Mutating an antibody Fv against a DUF1653 domain-containing protein

The starting design is an antibody Fv that sits across several strands and neighbouring loops of a DUF1653 domain-containing protein from Alphaproteobacteria. All structures and binding effects here are model predictions, not experimental findings.

Target: MGIEGRFLDRFHRLPNGYCLGRYQGRRWGVTKKAAKDERRFWLYAEELGGSDFVSLNLYRGSQGRFYLRPCEMAEAKVRRFVLGFHPEPHRIS

Starting design: VH: QVQLVQSGAEVKKPGASVKVSCKASGYTLTRFALHWVRQAPGQGLEWMGYIRISDGSPKYNEKFKGKATMTSDTSASTAYMELSSLRSDDTAVYYCARQVFNIWEGRDYWGQGTTVTVSS VL: DIVMTQSPSTLSASVGDRVTITCKASQSIIQQLAWYQQKPGKAPKLLISDALSLASGVPSRFSGSGSGTEFTLTISSLQPDDFATYFCQQRVSLPLTFGQGTKLEIK

In silico complex, binder last:
Amino acid sequence: MGIEGRFLDRFHRLPNGYCLGRYQGRRWGVTKKAAKDERRFWLYAEELGGSDFVSLNLYRGSQGRFYLRPCEMAEAKVRRFVLGFHPEPHRIS
Amino acid sequence: QVQLVQSGAEVKKPGASVKVSCKASGYTLTRFALHWVRQAPGQGLEWMGYIRISDGSPKYNEKFKGKATMTSDTSASTAYMELSSLRSDDTAVYYCARQVFNIWEGRDYWGQGTTVTVSS
Amino acid sequence: DIVMTQSPSTLSASVGDRVTITCKASQSIIQQLAWYQQKPGKAPKLLISDALSLASGVPSRFSGSGSGTEFTLTISSLQPDDFATYFCQQRVSLPLTFGQGTKLEIK
């Protein structure tokens, strides 16, 4: 499976809404939203107790191809985050 | 509340330089980039570039490389744009802006604009 | 650079009219398009992001549609406050580029 397929698999496994997890040994909060048309996706993540963050948009074209658009940051940064983020069980608080 | 307040109007002669400031308040500065947009009299909007506040890293529209220099001072919550070797066609209103790329906020914030007039 | 072309350049309409402004991109921008409203002497105000998403505080009479290369902004029932110039902006690639603008004049 190529890196594009692995990225999409991990991205789509994230729950819609807010979840907690770990990335490179740190706690992160991640919010994912999908539009009703399932053609527009948004992700925002922030390091808990730190200053780092990730922001990206993902678009599905009419032929089923996906287009990754980082929000004012390097594409490599957002790809590494999605590929390396590990969700934890959801906590209600 | 979030505000972007820019420095006042400037009148300059050709060949001079000008430094426009954009002070942010009511917001965690390091979480966003500031964009610069110009509008010549009677004309449309033209994107000049942005500066990522967290590390002071600018991205320029190639058209303005060498003309514009974007910097920031995180401790003063202020971004700057310096225009060098001014010409009459640099006469414009210059805006700083935080544009929404993140749907969770749902709105932009724009400075009031700084008019720079270049005349002999 | 991606060229954004708006039509019409000027539009005259009456209060209560339905108006539509079109924006065409020189290449696909998928849905990364914003619509702005600008009144004389004021900074632009965001109306629509991601082609379809209404910005916070914007009246529901504004709506956006389109994907790929062709996009529209619709005002379903024109109000006096809607007299302004409207710009689209693509946000898919640098440099970010605006359309040339559409001036909406209310009769």

Binder residues are marked heavy or light and numbered sequentially along each chain, not by an antibody scheme. In CDR-H3, heavy I103 and W104 lie on the strands around target K33 and W42. Heavy R31 forms a salt bridge with target E46, while heavy H35 and R52 hydrogen-bond to target E72. The light chain covers target R40, Y59, Y67 and R69, with light D50 hydrogen-bonding to target W42 and Y59. Each round mutates the best design so far, called the template.

Round 1 makes light L52Y in CDR-L2, which at a quick pass seems binding-neutral in the model. The leucine rests against target R40, whereas the larger tyrosine finds no steady partner. That contact appears dispensable, and the template is unchanged.

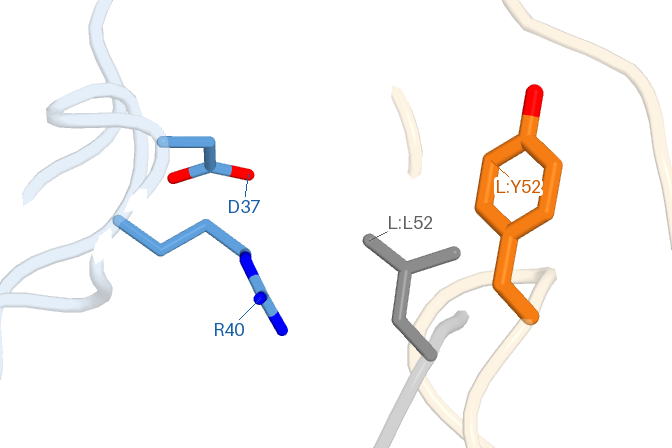
Light L52Y near target D37 and R40, with the old side chain gray, the new one orange and target residues blue. Each close-up shows one of several predicted models, with close polar atoms joined by dashes; the discussion ignores those that don't recur across predictions.

In round 2, the prediction is that light I30M/L52N would make binding no different. Methionine keeps the isoleucine's contact with target Y67 but loses Y59, and asparagine replaces packing against target R40 with a hydrogen bond. A salt bridge gained by light D50 may offset hydrogen bonds lost nearby. Neither mutation is kept.

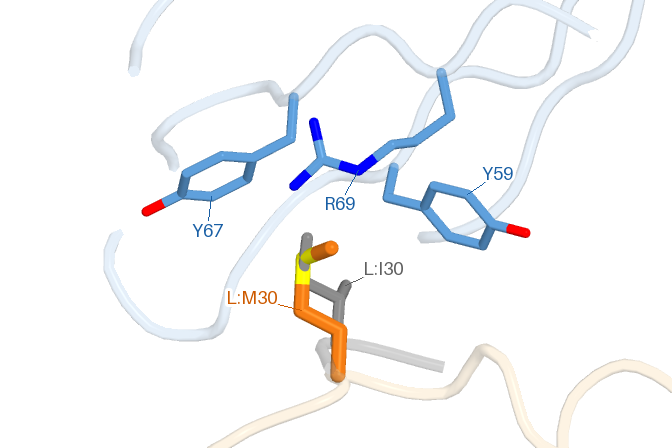
Light I30M with target Y59, Y67 and R69.

The round 3 binder, with heavy N102D and light S53R, is expected to bind less avidly than the template. Beforehand, the asparagine grazes target Y44 and S55, and the serine hydrogen-bonds to target R40. The variant cannot be placed reliably, so there are no new contacts to explain the result. Both mutations are dropped.

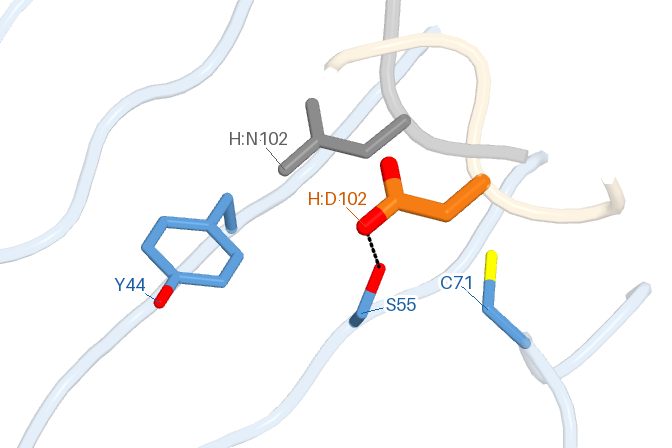
Heavy N102D with target Y44, S55 and C71.

With heavy T30V and light V92Y in place in round 4, predicted binding is stronger. In CDR-L3, the tyrosine still packs against target R69 and adds a hydrogen bond to it through its own backbone. Heavy V30, like the threonine, only brushes target F53. An aromatic ring suits arginine's flat, charged group, though neither mutation is tested alone. Both enter the template.

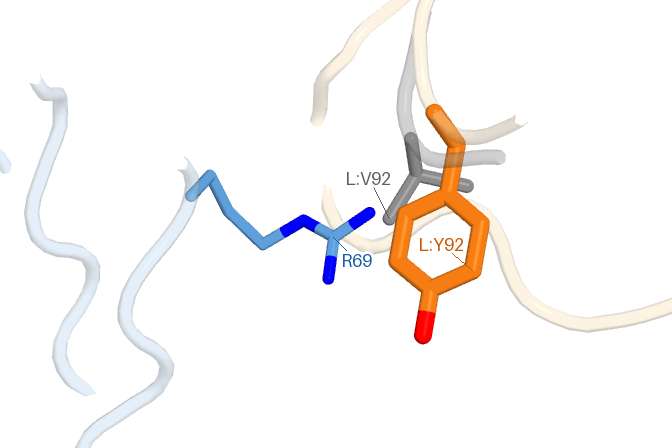
Light V92Y with target R69.

Relative to that template, round 5's heavy R31K with light Q31F is predicted to bind far better. The lysine keeps the salt bridge to target E46 and exchanges a hydrogen bond to the target G50 backbone for one to Y44. Where the glutamine touches target Y59, phenylalanine spans R39, R40 and Y59. Broader packing is a plausible reason, but the gain belongs to the pair, and both are carried forward.

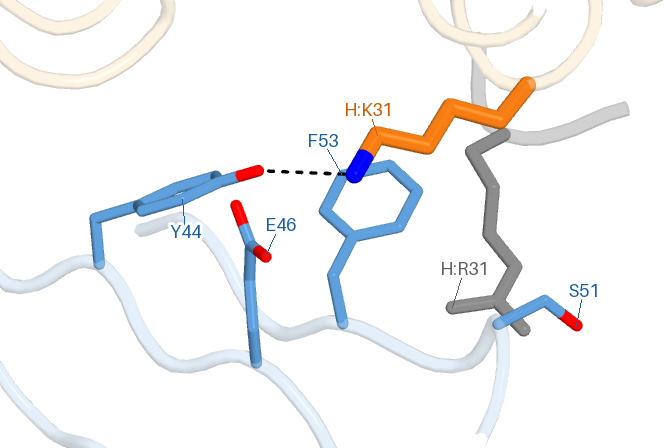
Heavy R31K with target Y44, E46, S51 and F53, the old binder laid onto the new pose.

Round 6 combines heavy K31R/Q99L, which seems to help modelled binding. The restored arginine meets target Y44, E46 and F53 just as lysine does, and heavy position 99 hardly reaches target E72 with either side chain. A close approach between the negative charges of heavy E105 and target E72 disappears, which might help, but the mutated residues' own contacts offer no explanation. This becomes the template.

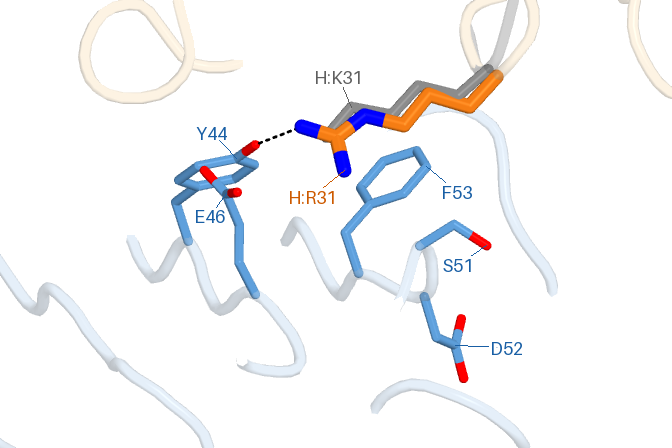
Heavy K31R with target Y44, E46, S51, D52 and F53.

On the round 7 prediction, heavy R52Y with light D50M would make binding far weaker. The tyrosine, in CDR-H2, preserves the hydrogen bond to the target E72 backbone. Methionine still touches target W42 but loses the aspartate's hydrogen bonds to W42 and Y59, and heavy N102 loses its bonds to target L43 and S55. These polar losses are the likelier cause. The template stays.

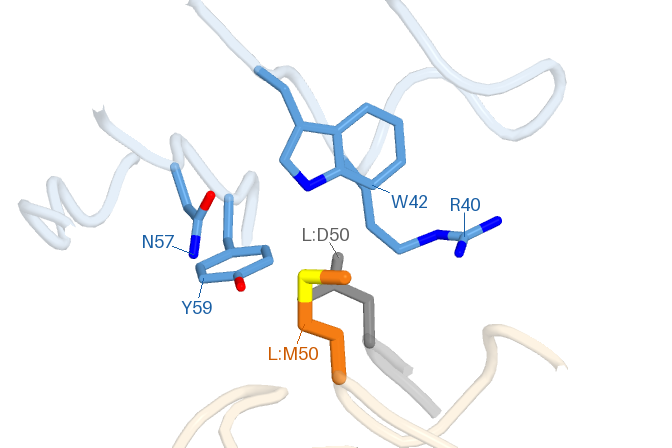
Light D50M with target R40, W42, N57 and Y59.

In round 8, the binder with heavy F101R and light F31E should bind less avidly, according to the model. The arginine keeps a backbone hydrogen bond to target N57 but trades packing on E72 for Y44. The glutamate only skims target R40, giving up the ring's broad contact. The whole pose also shifts, making the cause hard to assign, and the pair is set aside.

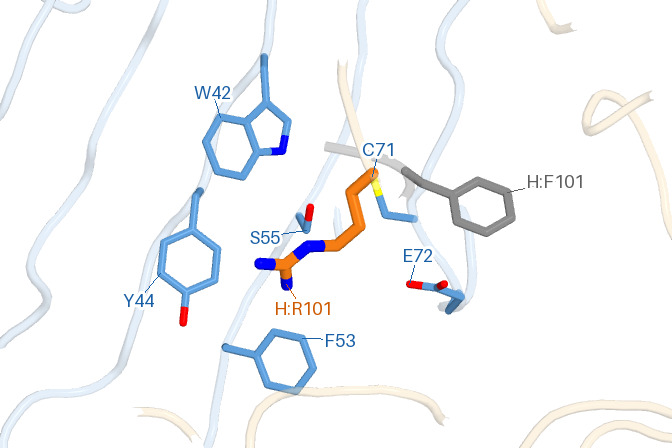
Heavy F101R with target W42, Y44, F53, S55, C71 and E72.

With heavy F101K and light Y92E in round 9, computed binding is about the same as the template's. Lysine retains the backbone bond to target N57 but loses the ring's packing on C71 and E72. Glutamate replaces the tyrosine's contacts with a salt bridge to target R69. Either both mutations are tolerated or their effects cancel, and neither is adopted.

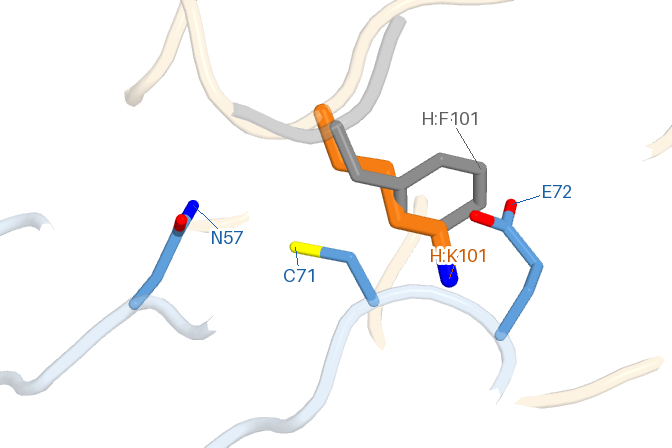
Heavy F101K with target N57, C71 and E72.

Relative to the template, heavy R52L/E105F in round 10 probably binds worse, going by the prediction. Leucine cannot reproduce the arginine's hydrogen bond to the target E72 backbone. Phenylalanine lies against target Y44 as the glutamate does, but lacks its bond to S55. Each swap removes a polar contact, so either could be responsible. Both are discarded.

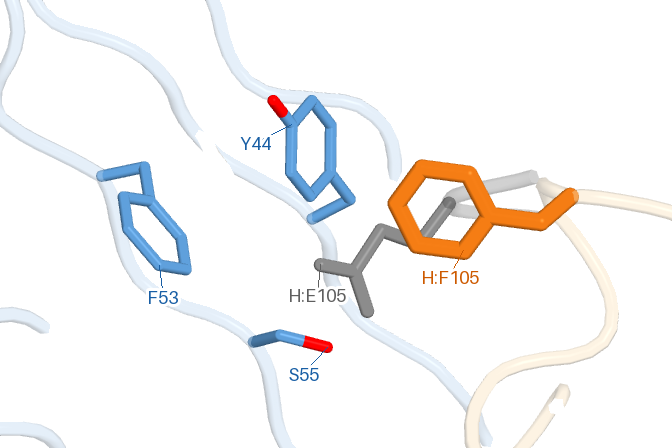
Heavy E105F with target Y44, F53 and S55.

Round 11 pairs heavy W104Q with light S53W and looks binding-neutral in the model. The template's heavy W104 touches target K33 and W42; glutamine also reaches T31 and Y44 and hydrogen-bonds to the backbone of T31 and W42. Light W53 meanwhile loses the serine's bond to target R40 and makes only glancing contact. Gain and loss may balance, and the template stands.

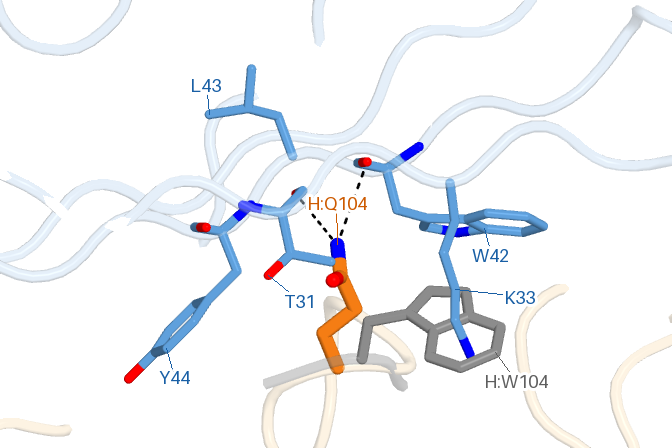
Heavy W104Q with target T31, K33, W42, L43 and Y44.

In round 12, heavy W104V with light D50M would make predicted binding far weaker. Valine adds target T31 and Y44 to the tryptophan's contacts, while methionine again forfeits the hydrogen bonds to target W42 and Y59. Light D50M is shared with round 7, suggesting that the indole NH and phenolic hydroxyl of those target residues need a good acceptor. Neither mutation is kept.

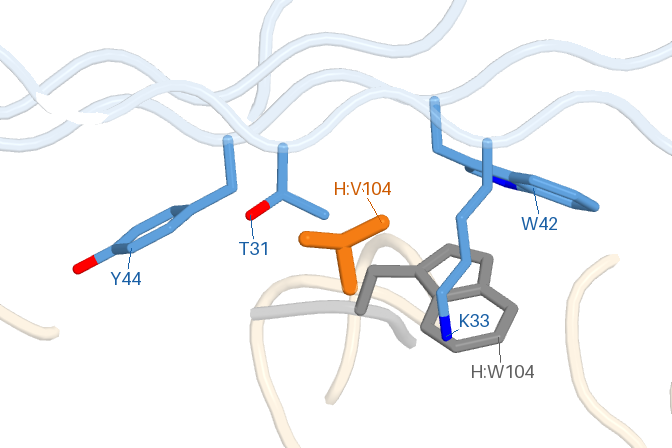
Heavy W104V with target T31, K33, W42 and Y44.

The round 13 binder, with heavy R31K and light I30T, is expected to bind far less avidly. This time lysine keeps only the packing on target F53, losing the bonds to Y44 and E46. Threonine touches target Y59 and Y67 as isoleucine does, though it offers those rings less hydrophobic surface. Since heavy K31 is also part of round 5's large gain, lysine alone is not a safe explanation. The template is retained.

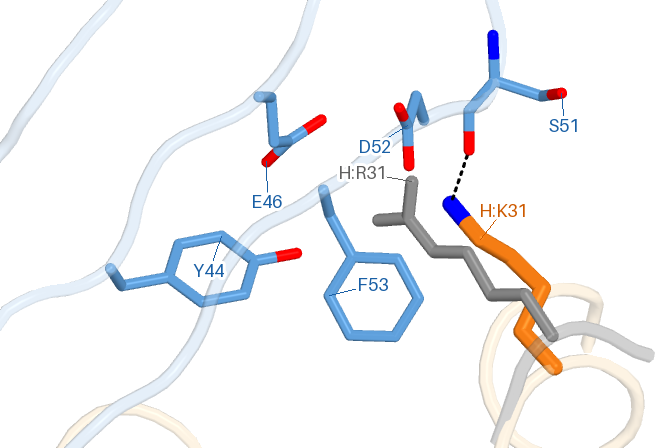
Heavy R31K with target Y44, E46, S51, D52 and F53.

With heavy W104V and light L52Y in round 14, modelled binding is about the same, so the template stays. Valine gains target T31 and Y44 while losing W42, and the tyrosine takes over the leucine's contact with target R40. Heavy V104 thus appears tolerable, which strengthens the case against light D50M in round 12.

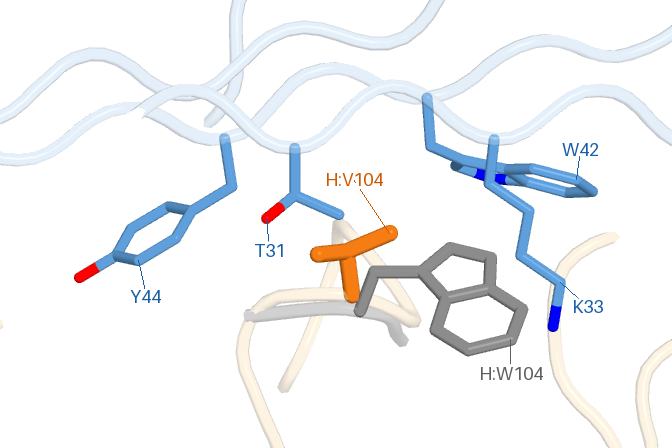
Heavy W104V with target T31, K33, W42 and Y44.

Relative to the template, heavy W104L in round 15 is predicted to bind better. Where tryptophan touches target K33 and W42, leucine also settles against T31, L43 and Y44, and neighbouring heavy I103 regains target K33. As a lone mutation, it earns the credit. A medium-sized hydrophobic side chain may fit these strands more closely than a rigid indole or a short valine. It joins the template.

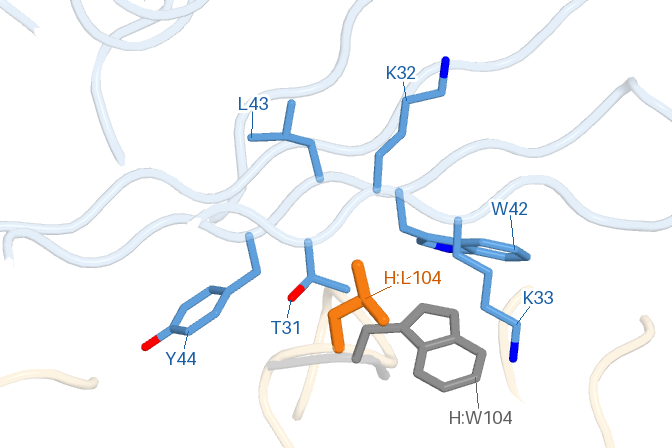
Heavy W104L with target T31, K32, K33, W42, L43 and Y44.

Round 16 makes light Y92L, which seems to leave computed binding unchanged. Leucine keeps both the packing and the backbone hydrogen bond with target R69, so an aromatic ring is apparently not required here. The template keeps its tyrosine.

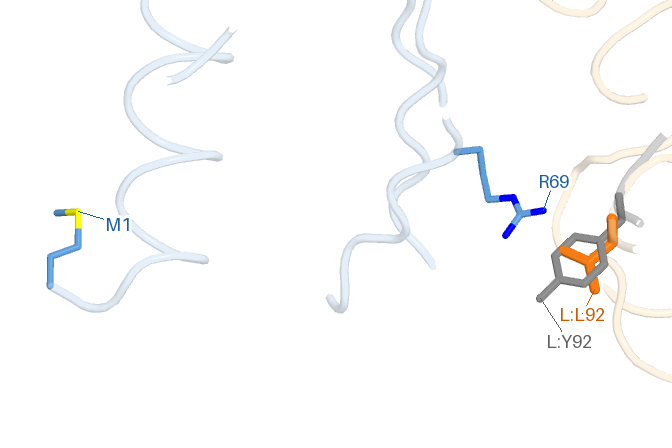
Light Y92L with target M1 and R69.

On the round 17 prediction, heavy N102I would make binding far weaker. The asparagine hydrogen-bonds to target S55 and the backbone of L43 and L56, and packs against W42 and C71. Isoleucine keeps only target W42, and heavy F101 loses its bond to target N57. The amide probably anchors CDR-H3 in a way that a hydrocarbon of similar size cannot. The mutation is dropped.

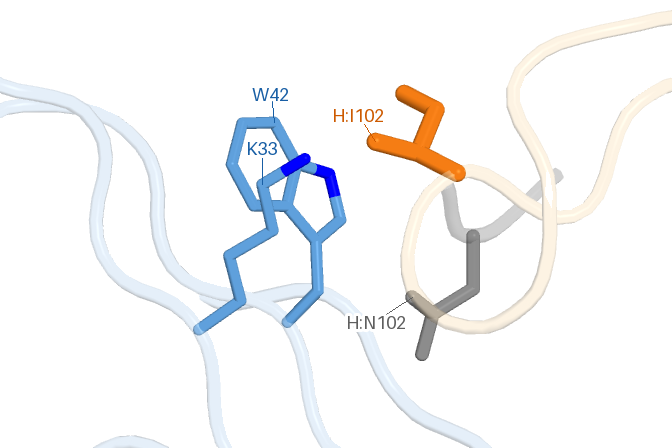
Heavy N102I with target K33 and W42, the old binder laid onto the new pose.

The best design overall is the round 15 template, carrying heavy T30V/Q99L/W104L and light Q31F/V92Y. It is predicted to bind far better than the start, with a confidently modelled interface.

Final design: VH: QVQLVQSGAEVKKPGASVKVSCKASGYTLVRFALHWVRQAPGQGLEWMGYIRISDGSPKYNEKFKGKATMTSDTSASTAYMELSSLRSDDTAVYYCARLVFNILEGRDYWGQGTTVTVSS VL: DIVMTQSPSTLSASVGDRVTITCKASQSIIFQLAWYQQKPGKAPKLLISDALSLASGVPSRFSGSGSGTEFTLTISSLQPDDFATYFCQQRYSLPLTFGQGTKLEIK

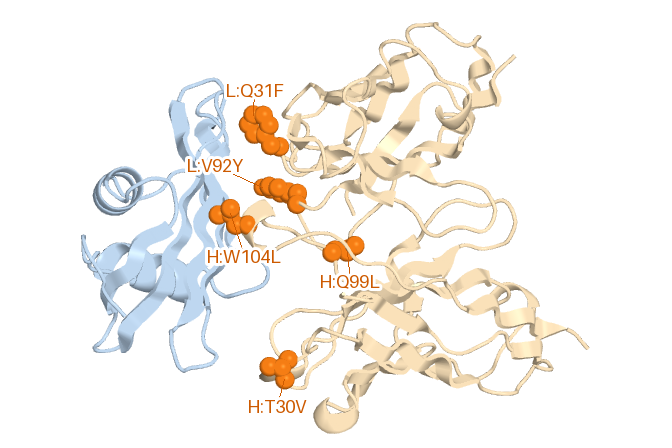
The whole final complex, with the target pale blue, the binder pale orange and side chains that differ from the start as orange spheres.

The predictions favor a binder that satisfies this target's polar groups and packs closely around them. The clearest anchor is asparagine at heavy 102, followed by aspartate at light 50, facing target W42 and Y59. Paired mutations give softer support for keeping heavy R31 by target E46, a hydrogen-bond donor at heavy 52 by target E72, heavy E105 by target S55, and light I30 against target Y59 and Y67.

For packing, the predictions favor leucine at heavy 104, phenylalanine at light 31 across target R39, R40 and Y59, and tyrosine or leucine at light 92 against target R69. Light 52 is permissive. Avoid assuming that a larger side chain packs better, or that an acid near a target arginine will pair with it. Above all, avoid replacing the hydrogen-bonding side chains at heavy 102 and light 50 with hydrophobic ones.